Designing a nanobody against a DUF1850 protein

The target is a DUF1850 domain-containing protein from Alphaproteobacteria. Its binding site consists mostly of strands and loops, with several tryptophans among aliphatic, polar and charged residues.

Target sequence: MSGLCAVTAAGLLLLAPDTGFHLAWTHSVEKIEWREDWRIDAGQLILEQASVAGSGAGMDPSPEARREGDRWVWRPERKLERLVLALSGYTTDWKLCSESTGCRPLRQMASGDTITLASCD

The binder is a 121-residue nanobody, with variable loops CDR1, CDR2 and CDR3 on a supporting framework.

Starting binder sequence: EVQLLESGGGLVQPGGSLRLSCAASGFTFDDGLMYWVRQAPGKGPEWVSTIIVVLGLTYYADSVKGRFTISRDNSKNTLYLQMNSLRAEDTAVYYCAKLNLLYNDIRLEYRGQGTLVTVSS

Here is the predicted structure of the unmutated complex.
């Protein structure tokens, strides 16, 4: 079965049935919006695009990044079997979003200080 | 082992200046973001400033804009916070933190021990 799962001591727990999803965190008052667009393919997590929005003061952009509207965008093309995310911390209130599930805070889907994401395959 | 060590705190009068330093070791300085968070006595943590390391892009809380400047020196693996026009409400323990992102499959948040800033007559 395709989809995004959490890796737990009890096995794989389905988080979203979609093969496309994004991870994001936002400071609405401070207007920093971090976003990563992911795809699942052949048992791997593929990071297709990362982007950030917000008004910054200093700029020294990576050659790989480019400005698209009010966002800076990268296409790092990372392929991973597992991704570990901290669920606590001031700037790491991750949300998981997919077409089927909408957006939900990751900490509501886990019982510890971290979550490990993987393909359900 | 990843370590973040803050320094430069102390007692200063209103209107004064301090420069905080955060020496980093045990990781590459060129991924993710680094930030300053402060915690005043009896209050929750308050985000102060962020630098997105790969871009040099900086963000500030409204409460510190125009007075504080975040910067880095990659050759010294050191993050700085220049604090000018200090006010009593800036009194807090200041923590440096790092979140690994694009080039890491283990994205934990690291936080230093903090340095105390007291702004008082």
């Amino acid at each position: 079965m395709s989809g995004l799962c959490a890796v737990t001591a009890a096995g794989l727990l389905l988080l979203a049935p979609d093969t496309g999803f994004h991870l994001a965190w936002t400071h609405s008052v401070e207007k920093i919006e971090w976003r990563e667009d992911w795809r699942i393919d052949a048992g791997q997590l593929i990071l297709e695009q990362a982007s950030v929005a917000g008004s910054g003061a200093g700029m020294d952009p990576s050659p790989e990044a480019r400005r698209e509207g009010d966002r800076w965008v990268w296409r790092p093309e990372r392929k991973l079997e597992r991704l570990v995310l901290a669920l606590s911390g001031y700037t790491t209130d991750w949300k998981l979003c997919s077409e089927s599930t909408g957006c939900r805070p990751l900490r509501q889907m886990a019982s510890g200080d971290t979550i490990t994401l993987a393909s359900c395959d | 082992e990843v370590q973040l060590l803050e320094s430069g705190g102390g007692l200063v009068q209103p209107g004064g200046s301090l420069r905080l330093s955060c020496a980093a070791s045990g990781f590459t300085f060129d991924d993710g973001l680094m930030y300053w968070v402060r915690q005043a006595p009896g209050k929750g943590p308050e985000w102060v400033s962020t630098i997105i390391v790969v871009l040099g892009l900086t963000y500030y809380a409204d409460s510190v804009k125009g007075r504080f400047t975040i910067s880095r020196d990659n050759s010294k693996n050191t993050l700085y916070l220049q604090m000018n026009s200090l006010r009593a409400e800036d009194t807090a323990v200041y923590y440096c933190a790092k979140l690994n992102l694009l080039y890491n499959d283990i994205r934990l948040e690291y936080r230093g021990q903090g340095t105390l800033v007291t702004v008082s007559s």

All structures and binding outcomes here are computational estimates, and none has been measured. Numbering runs sequentially along each chain, not by an antibody scheme. Each trial mutates the parent sequence, meaning the best binder so far.

Trial 1. In the model, does T58M tighten or loosen the complex?

Result: Neither; predicted binding is about the same, and the parent sequence stays. In CDR2, threonine hydrogen-bonds to the backbone of target A57 and G58, whereas methionine only grazes that loop. New contacts elsewhere, including a salt bridge from binder D62 to target K31, may offset the loss.

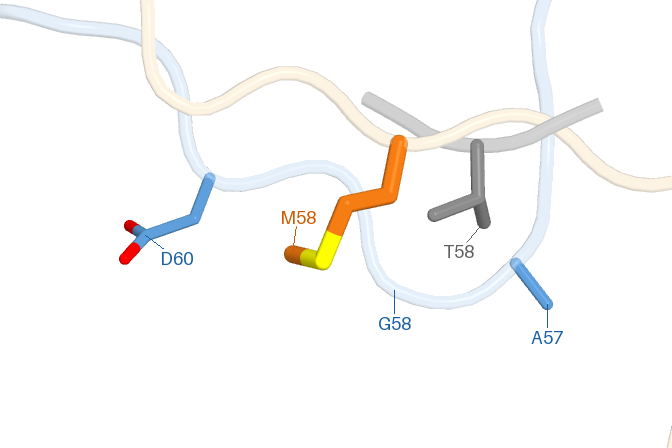
T58M near target A57, G58 and D60, with the old side chain gray, the new one orange and target residues blue. Each close-up shows one of several predicted models, with close polar atoms joined by dashes; the discussion ignores those that don't recur across predictions.

Trial 2. Is the L55F variant predicted to bind more tightly than the parent sequence?

Result: No, modelled binding is essentially unchanged, and leucine stays. This CDR2 leucine rests against target W74, while phenylalanine also reaches W34, V52, A65 and W72. The contacts do not explain why the wider reach brings no gain.

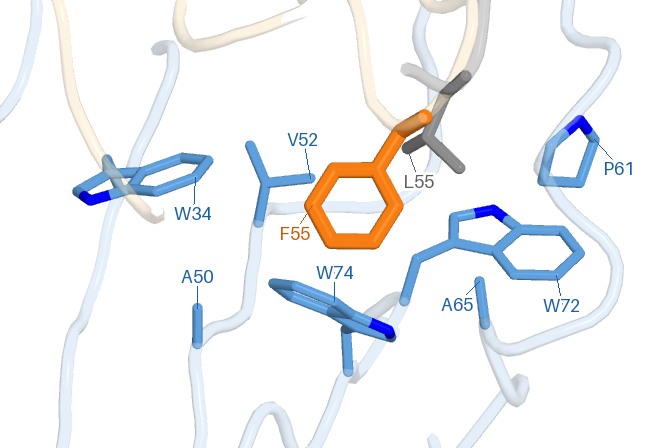
L55F with target W34, V52, A65, W72 and W74.

Trial 3. Does L57E+L101I cost any predicted binding?

Result: Yes, computed binding weakens, and the pair is dropped. In CDR2, L57 lies against target M59 and W72; glutamate keeps M59 but trades W72 for hydrogen bonds to S55 and G56. In CDR3, L101 touches target W34 and W94, whereas isoleucine finds no steady partner. Either loss of nonpolar contact could be responsible.

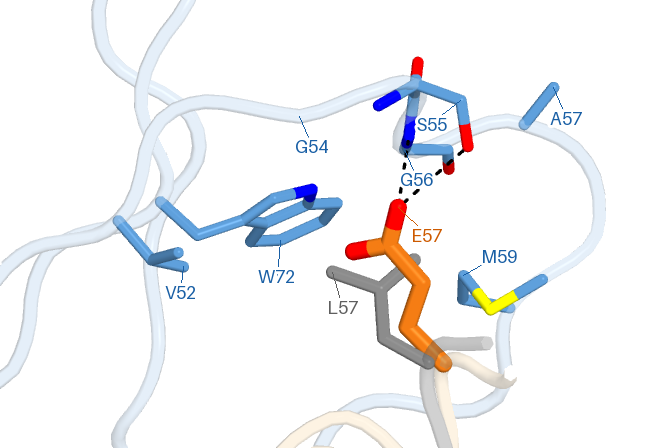
L57E with target S55, G56, M59 and W72.

Trial 4. Would Y59R be expected to compromise the binder's hold?

Result: Yes, the predicted hold is weaker, so tyrosine stays. Its ring, in CDR2, covers target I32 and the G54 to G56 loop, while arginine retains only I32. A flexible, charged chain probably covers this uncharged patch less well than a flat ring.

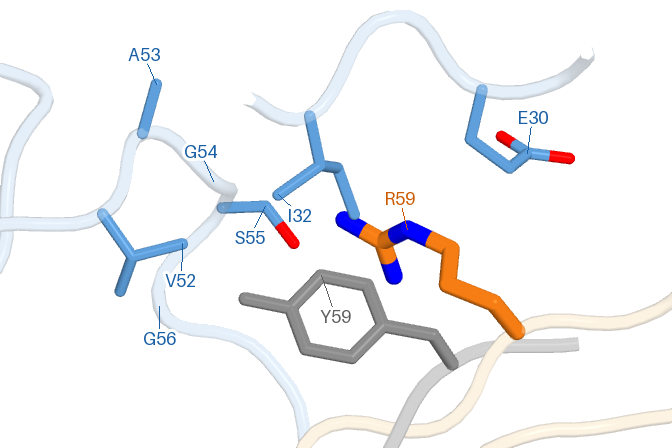
Y59R with target I32, G54, S55 and G56.

Trial 5. Does L99Y tighten or loosen the modelled complex?

Result: It tightens the modelled complex, and L99Y joins the parent sequence. Leucine at this CDR3 position touches only target T92. Tyrosine keeps that contact, fits against target A86 and W94, and hydrogen-bonds to W94 and the A86 backbone. A ring with a polar tip seems well suited to a spot offering both nonpolar surface and hydrogen-bond partners.

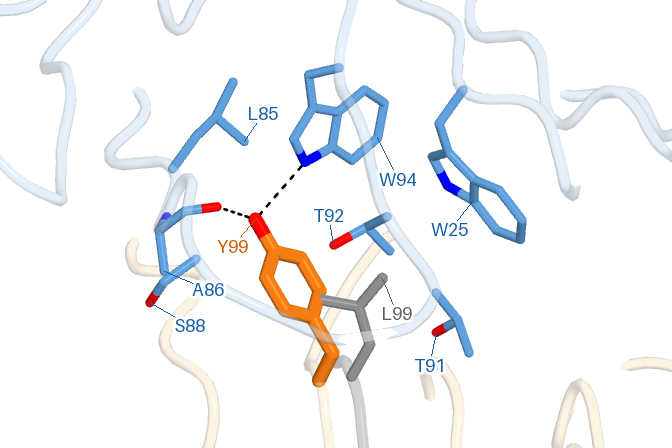
L99Y with target A86, T92 and W94.

Trial 6. Does the L102V variant bind more tightly than the parent sequence in the model?

Result: No, predicted binding is about equal, and the mutation is set aside. In CDR3, leucine meets target W34 and W74. Valine keeps W34 and exchanges W74 for L47, P76 and a hydrogen bond from its backbone to R78, apparently an even trade.

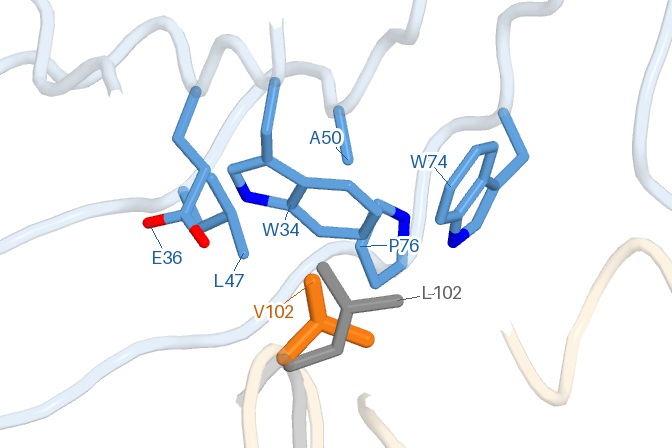
L102V with target W34, L47, W74 and P76.

Trial 7. Does R107K cost anything in computed binding?

Result: Yes, predicted binding falls sharply, so arginine stays. At this CDR3 position, both residues form a salt bridge with target E36, touch L83 and L85, and pair backbones with V84 and A86. Those contacts do not explain the drop. The cause may be indirect, since binder Y99 loses target A86 and binder L102 loses target W34.

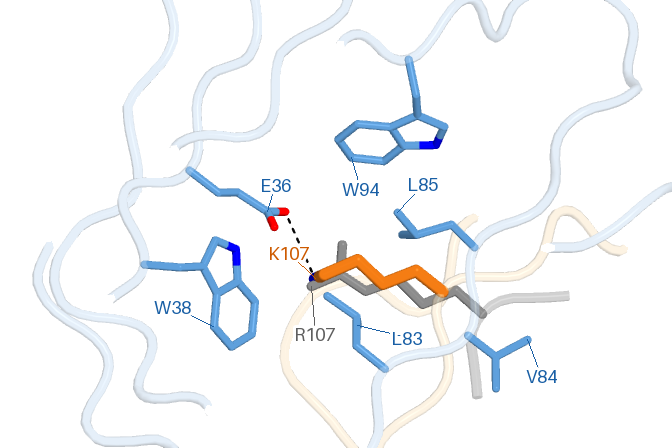
R107K with target E36, L83, V84 and L85.

Trial 8. Would L55I+L102V likely compromise the modelled hold?

Result: Yes, the hold is predicted to weaken, and the parent sequence stands. Binder L55 now touches target V52, W72 and W74, and isoleucine loses W74. Binder position 102 gives up target W34 and W74 for P76. Since L102V alone is tolerated, withdrawing both side chains from W74 may be the problem.

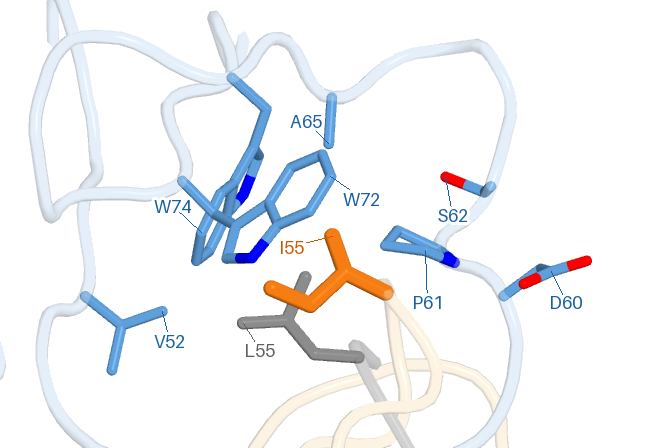
L55I with target V52, W72 and W74.

Trial 9. In the model, does Y99L+N100P tighten or loosen the complex?

Result: Neither; computed binding is about level, and the pair is not adopted. Leucine gives up the tyrosine's hydrogen bonds to target A86 and W94 and sits against W25 and T92. Neither residue at binder position 100 contacts the target steadily. Because leucine ranks below tyrosine in trial 5, proline may be compensating.

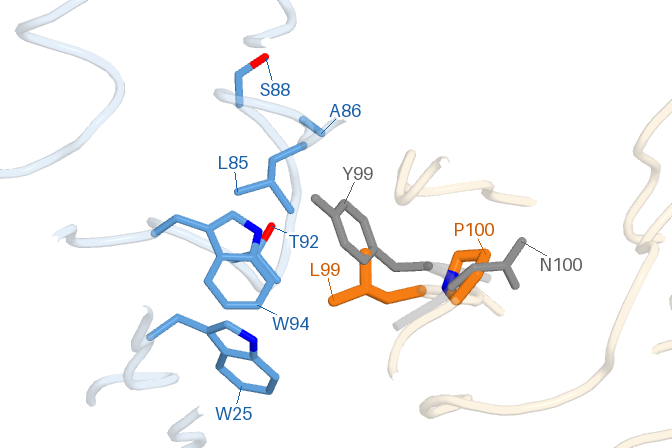
Y99L+N100P with target W25, A86, T92 and W94.

Trial 10. Is the L55I+Y103F variant expected to bind more tightly than the parent sequence?

Result: Yes, predicted binding is tighter, and both mutations are carried forward. This time isoleucine keeps target V52, W72 and W74, adds M59 and P61, and forms a backbone hydrogen bond with D60. In CDR3, Y103 leans on target P76, whereas phenylalanine only brushes P76 and R78. The richer contacts at 55 are suggestive, but neither mutation is tested alone, and trial 8 shows isoleucine sitting differently with another partner.

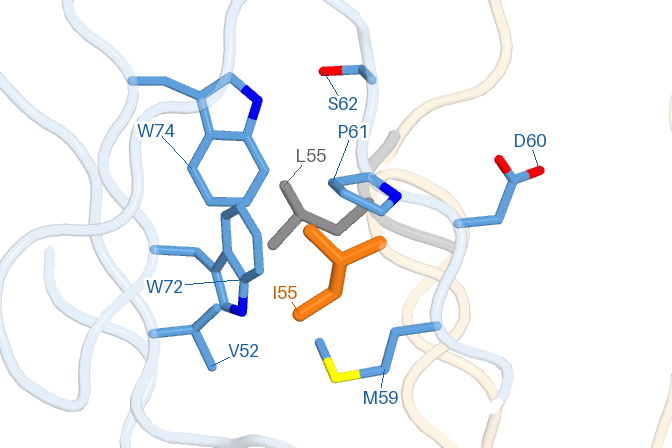
L55I with target V52, M59, D60, P61, W72 and W74.

Trial 11. Does Y35Q cost any predicted binding?

Result: Yes, the computed loss is large, and tyrosine stays. Its ring, in CDR1, rests on target T91, while glutamine merely skims H27. The binder shifts on the target, and its framework residue P45 parts from target Y90. The bulky ring may help set the docking angle.

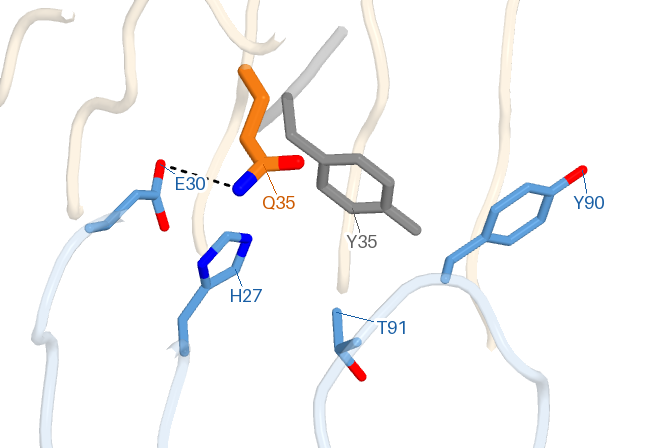
Y35Q with target H27, E30, Y90 and T91.

Trial 12. Would N100P be expected to compromise the binder's hold?

Result: Unlikely; the predicted hold tightens, and N100P enters the parent sequence. Neither asparagine nor proline has a steady target partner, and binder E109 even loses a hydrogen bond to target S88, so contacts do not account for the gain. Proline restricts the backbone and may steady CDR3 in a useful shape, which would also fit trial 9.

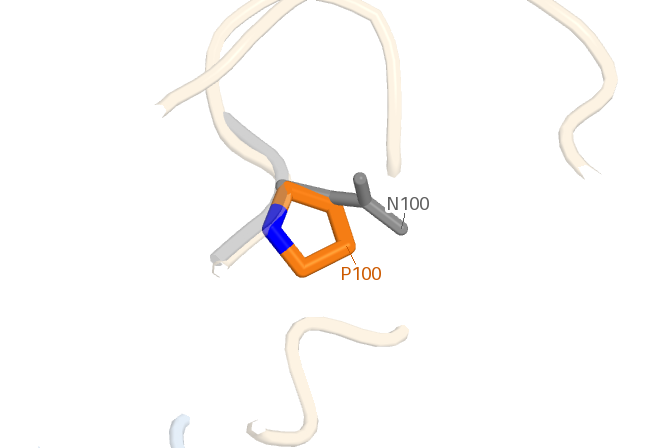
N100P, with no target residue close enough to be drawn.

Trial 13. Does Y59V+Y99I tighten or loosen the computed complex?

Result: It loosens the computed complex, so both tyrosines stay. Binder Y59 now touches target H27, E30 and I32, as does valine. Isoleucine at 99 meets target T92 but forfeits the packing and hydrogen bonds with A86 and W94. That is the more visible loss, though the smaller residue at 59 may also contribute.

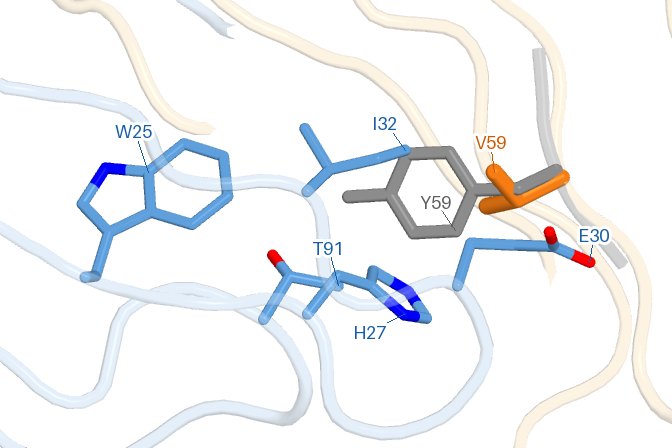
Y59V with target H27, E30 and I32.

Trial 14. Is the L57V+L108W variant predicted to bind more tightly than the parent sequence?

Result: No; modelled binding is far weaker, and both mutations are dropped. Binder L57 now nestles against target I32 and G54, while valine touches M59 instead. At binder position 108, leucine grazes target V84, A86 and T114, and tryptophan settles against T114. The shorter reach at 57, the added bulk at 108, or both could be at fault.

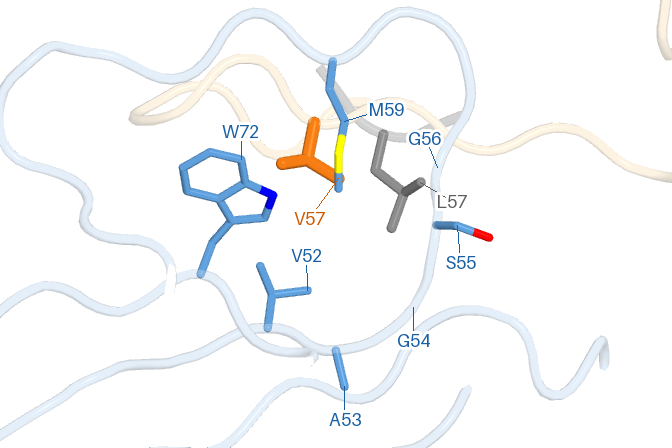
L57V with target V52, G54, M59 and W72.

Trial 15. Does Y99W cost anything in modelled binding?

Result: Yes, predicted binding drops steeply, and tyrosine stays. Tryptophan touches target W25, T92 and W94 but loses A86 and the tyrosine's hydrogen bonds. Binder V54, I55 and L57 also lose contacts, suggesting that the larger ring disturbs how CDR2 sits.

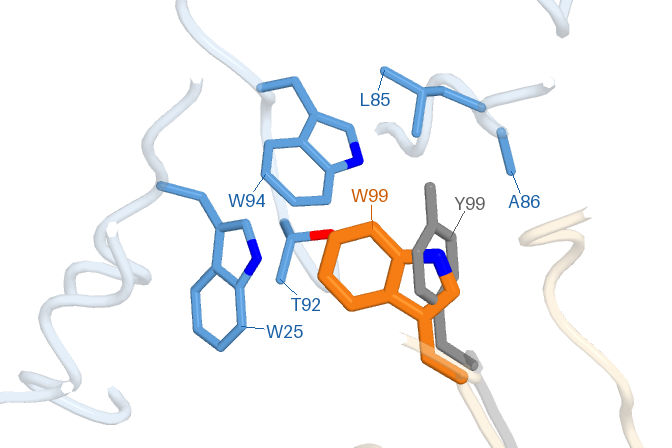
Y99W with target W25, A86, T92 and W94.

Trial 16. Would V54I+Y99V likely compromise the predicted hold?

Result: Unlikely; the modelled hold stays about the same, and the parent sequence is retained. In CDR2, isoleucine preserves the valine's contacts with target W34 and W74 and its backbone hydrogen bond to S62, and adds packing against S62. Valine at 99 loses target A86 and W94 and scarcely reaches T92. V54I may compensate, but it is not tested alone.

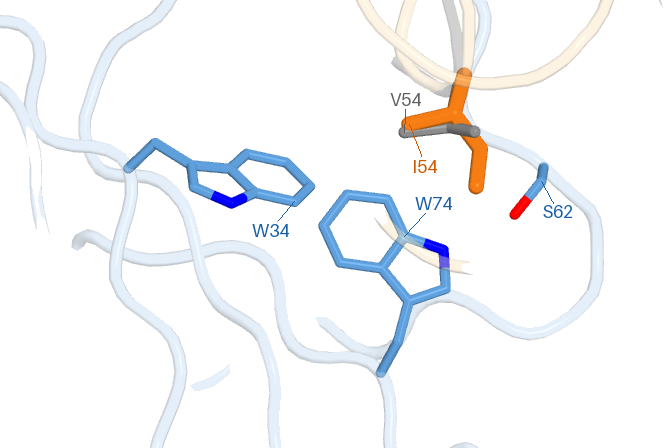
V54I with target W34, S62 and W74.

Trial 17. In the model, does L57Q tighten or loosen the complex?

Result: It loosens the modelled complex greatly, so leucine stays. Glutamine leaves target I32 and G54 for M59. The binder also shifts, its W47 losing target H27 and its V54 losing target W34. With glutamate and valine also appearing in poorer variants, both the nonpolar character and the shape of leucine probably matter here.

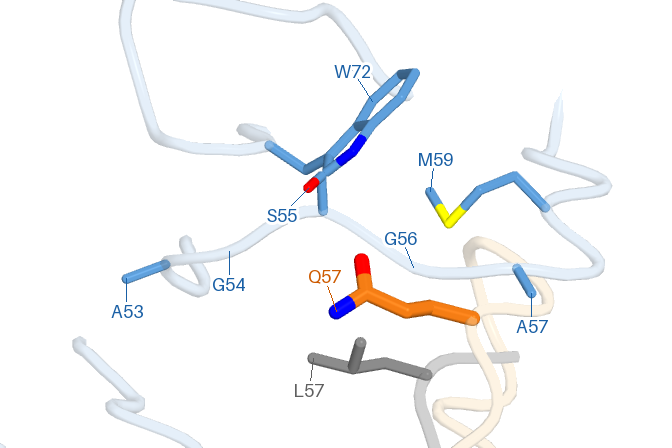
L57Q with target G54, M59 and W72.

The best design overall is L55I+L99Y+N100P+Y103F. It is predicted to bind far better than the starting nanobody, and its interface is modelled with confidence.

Final binder sequence: EVQLLESGGGLVQPGGSLRLSCAASGFTFDDGLMYWVRQAPGKGPEWVSTIIVVIGLTYYADSVKGRFTISRDNSKNTLYLQMNSLRAEDTAVYYCAKYPLLFNDIRLEYRGQGTLVTVSS

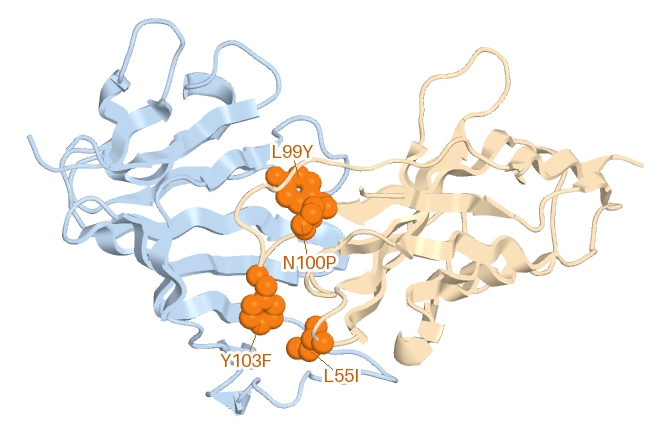
The whole final complex, with the target pale blue, the binder pale orange and side chains that differ from the start as orange spheres.

The predictions favor a binder that covers the target's tryptophans with nonpolar side chains and pairs with its backbone. Binder V54, I55, L101 and L102 together cover target W34, W72, W74 and W94. Backbone hydrogen bonds tie CDR2 to target D60 and S62, and CDR3 to target V84 and A86.

On the binder, they favor arginine at 107 opposite target E36, leucine at 57 against target I32 and G54, and tyrosines at 35 and 59. Tyrosine, with its hydrogen bonds, is the best-supported choice at 99, although smaller residues break even alongside certain other mutations. Proline at 100 helps without steady target contact, and I55 and F103 are supported as a pair.

The predictions argue against lysine at 107, glutamine at 35 or 57, arginine at 59 and tryptophan at 99, and more tentatively against pulling both 55 and 102 away from target W74. Neither matching a charge nor adding contacts is enough to ensure a good predicted fit to this target.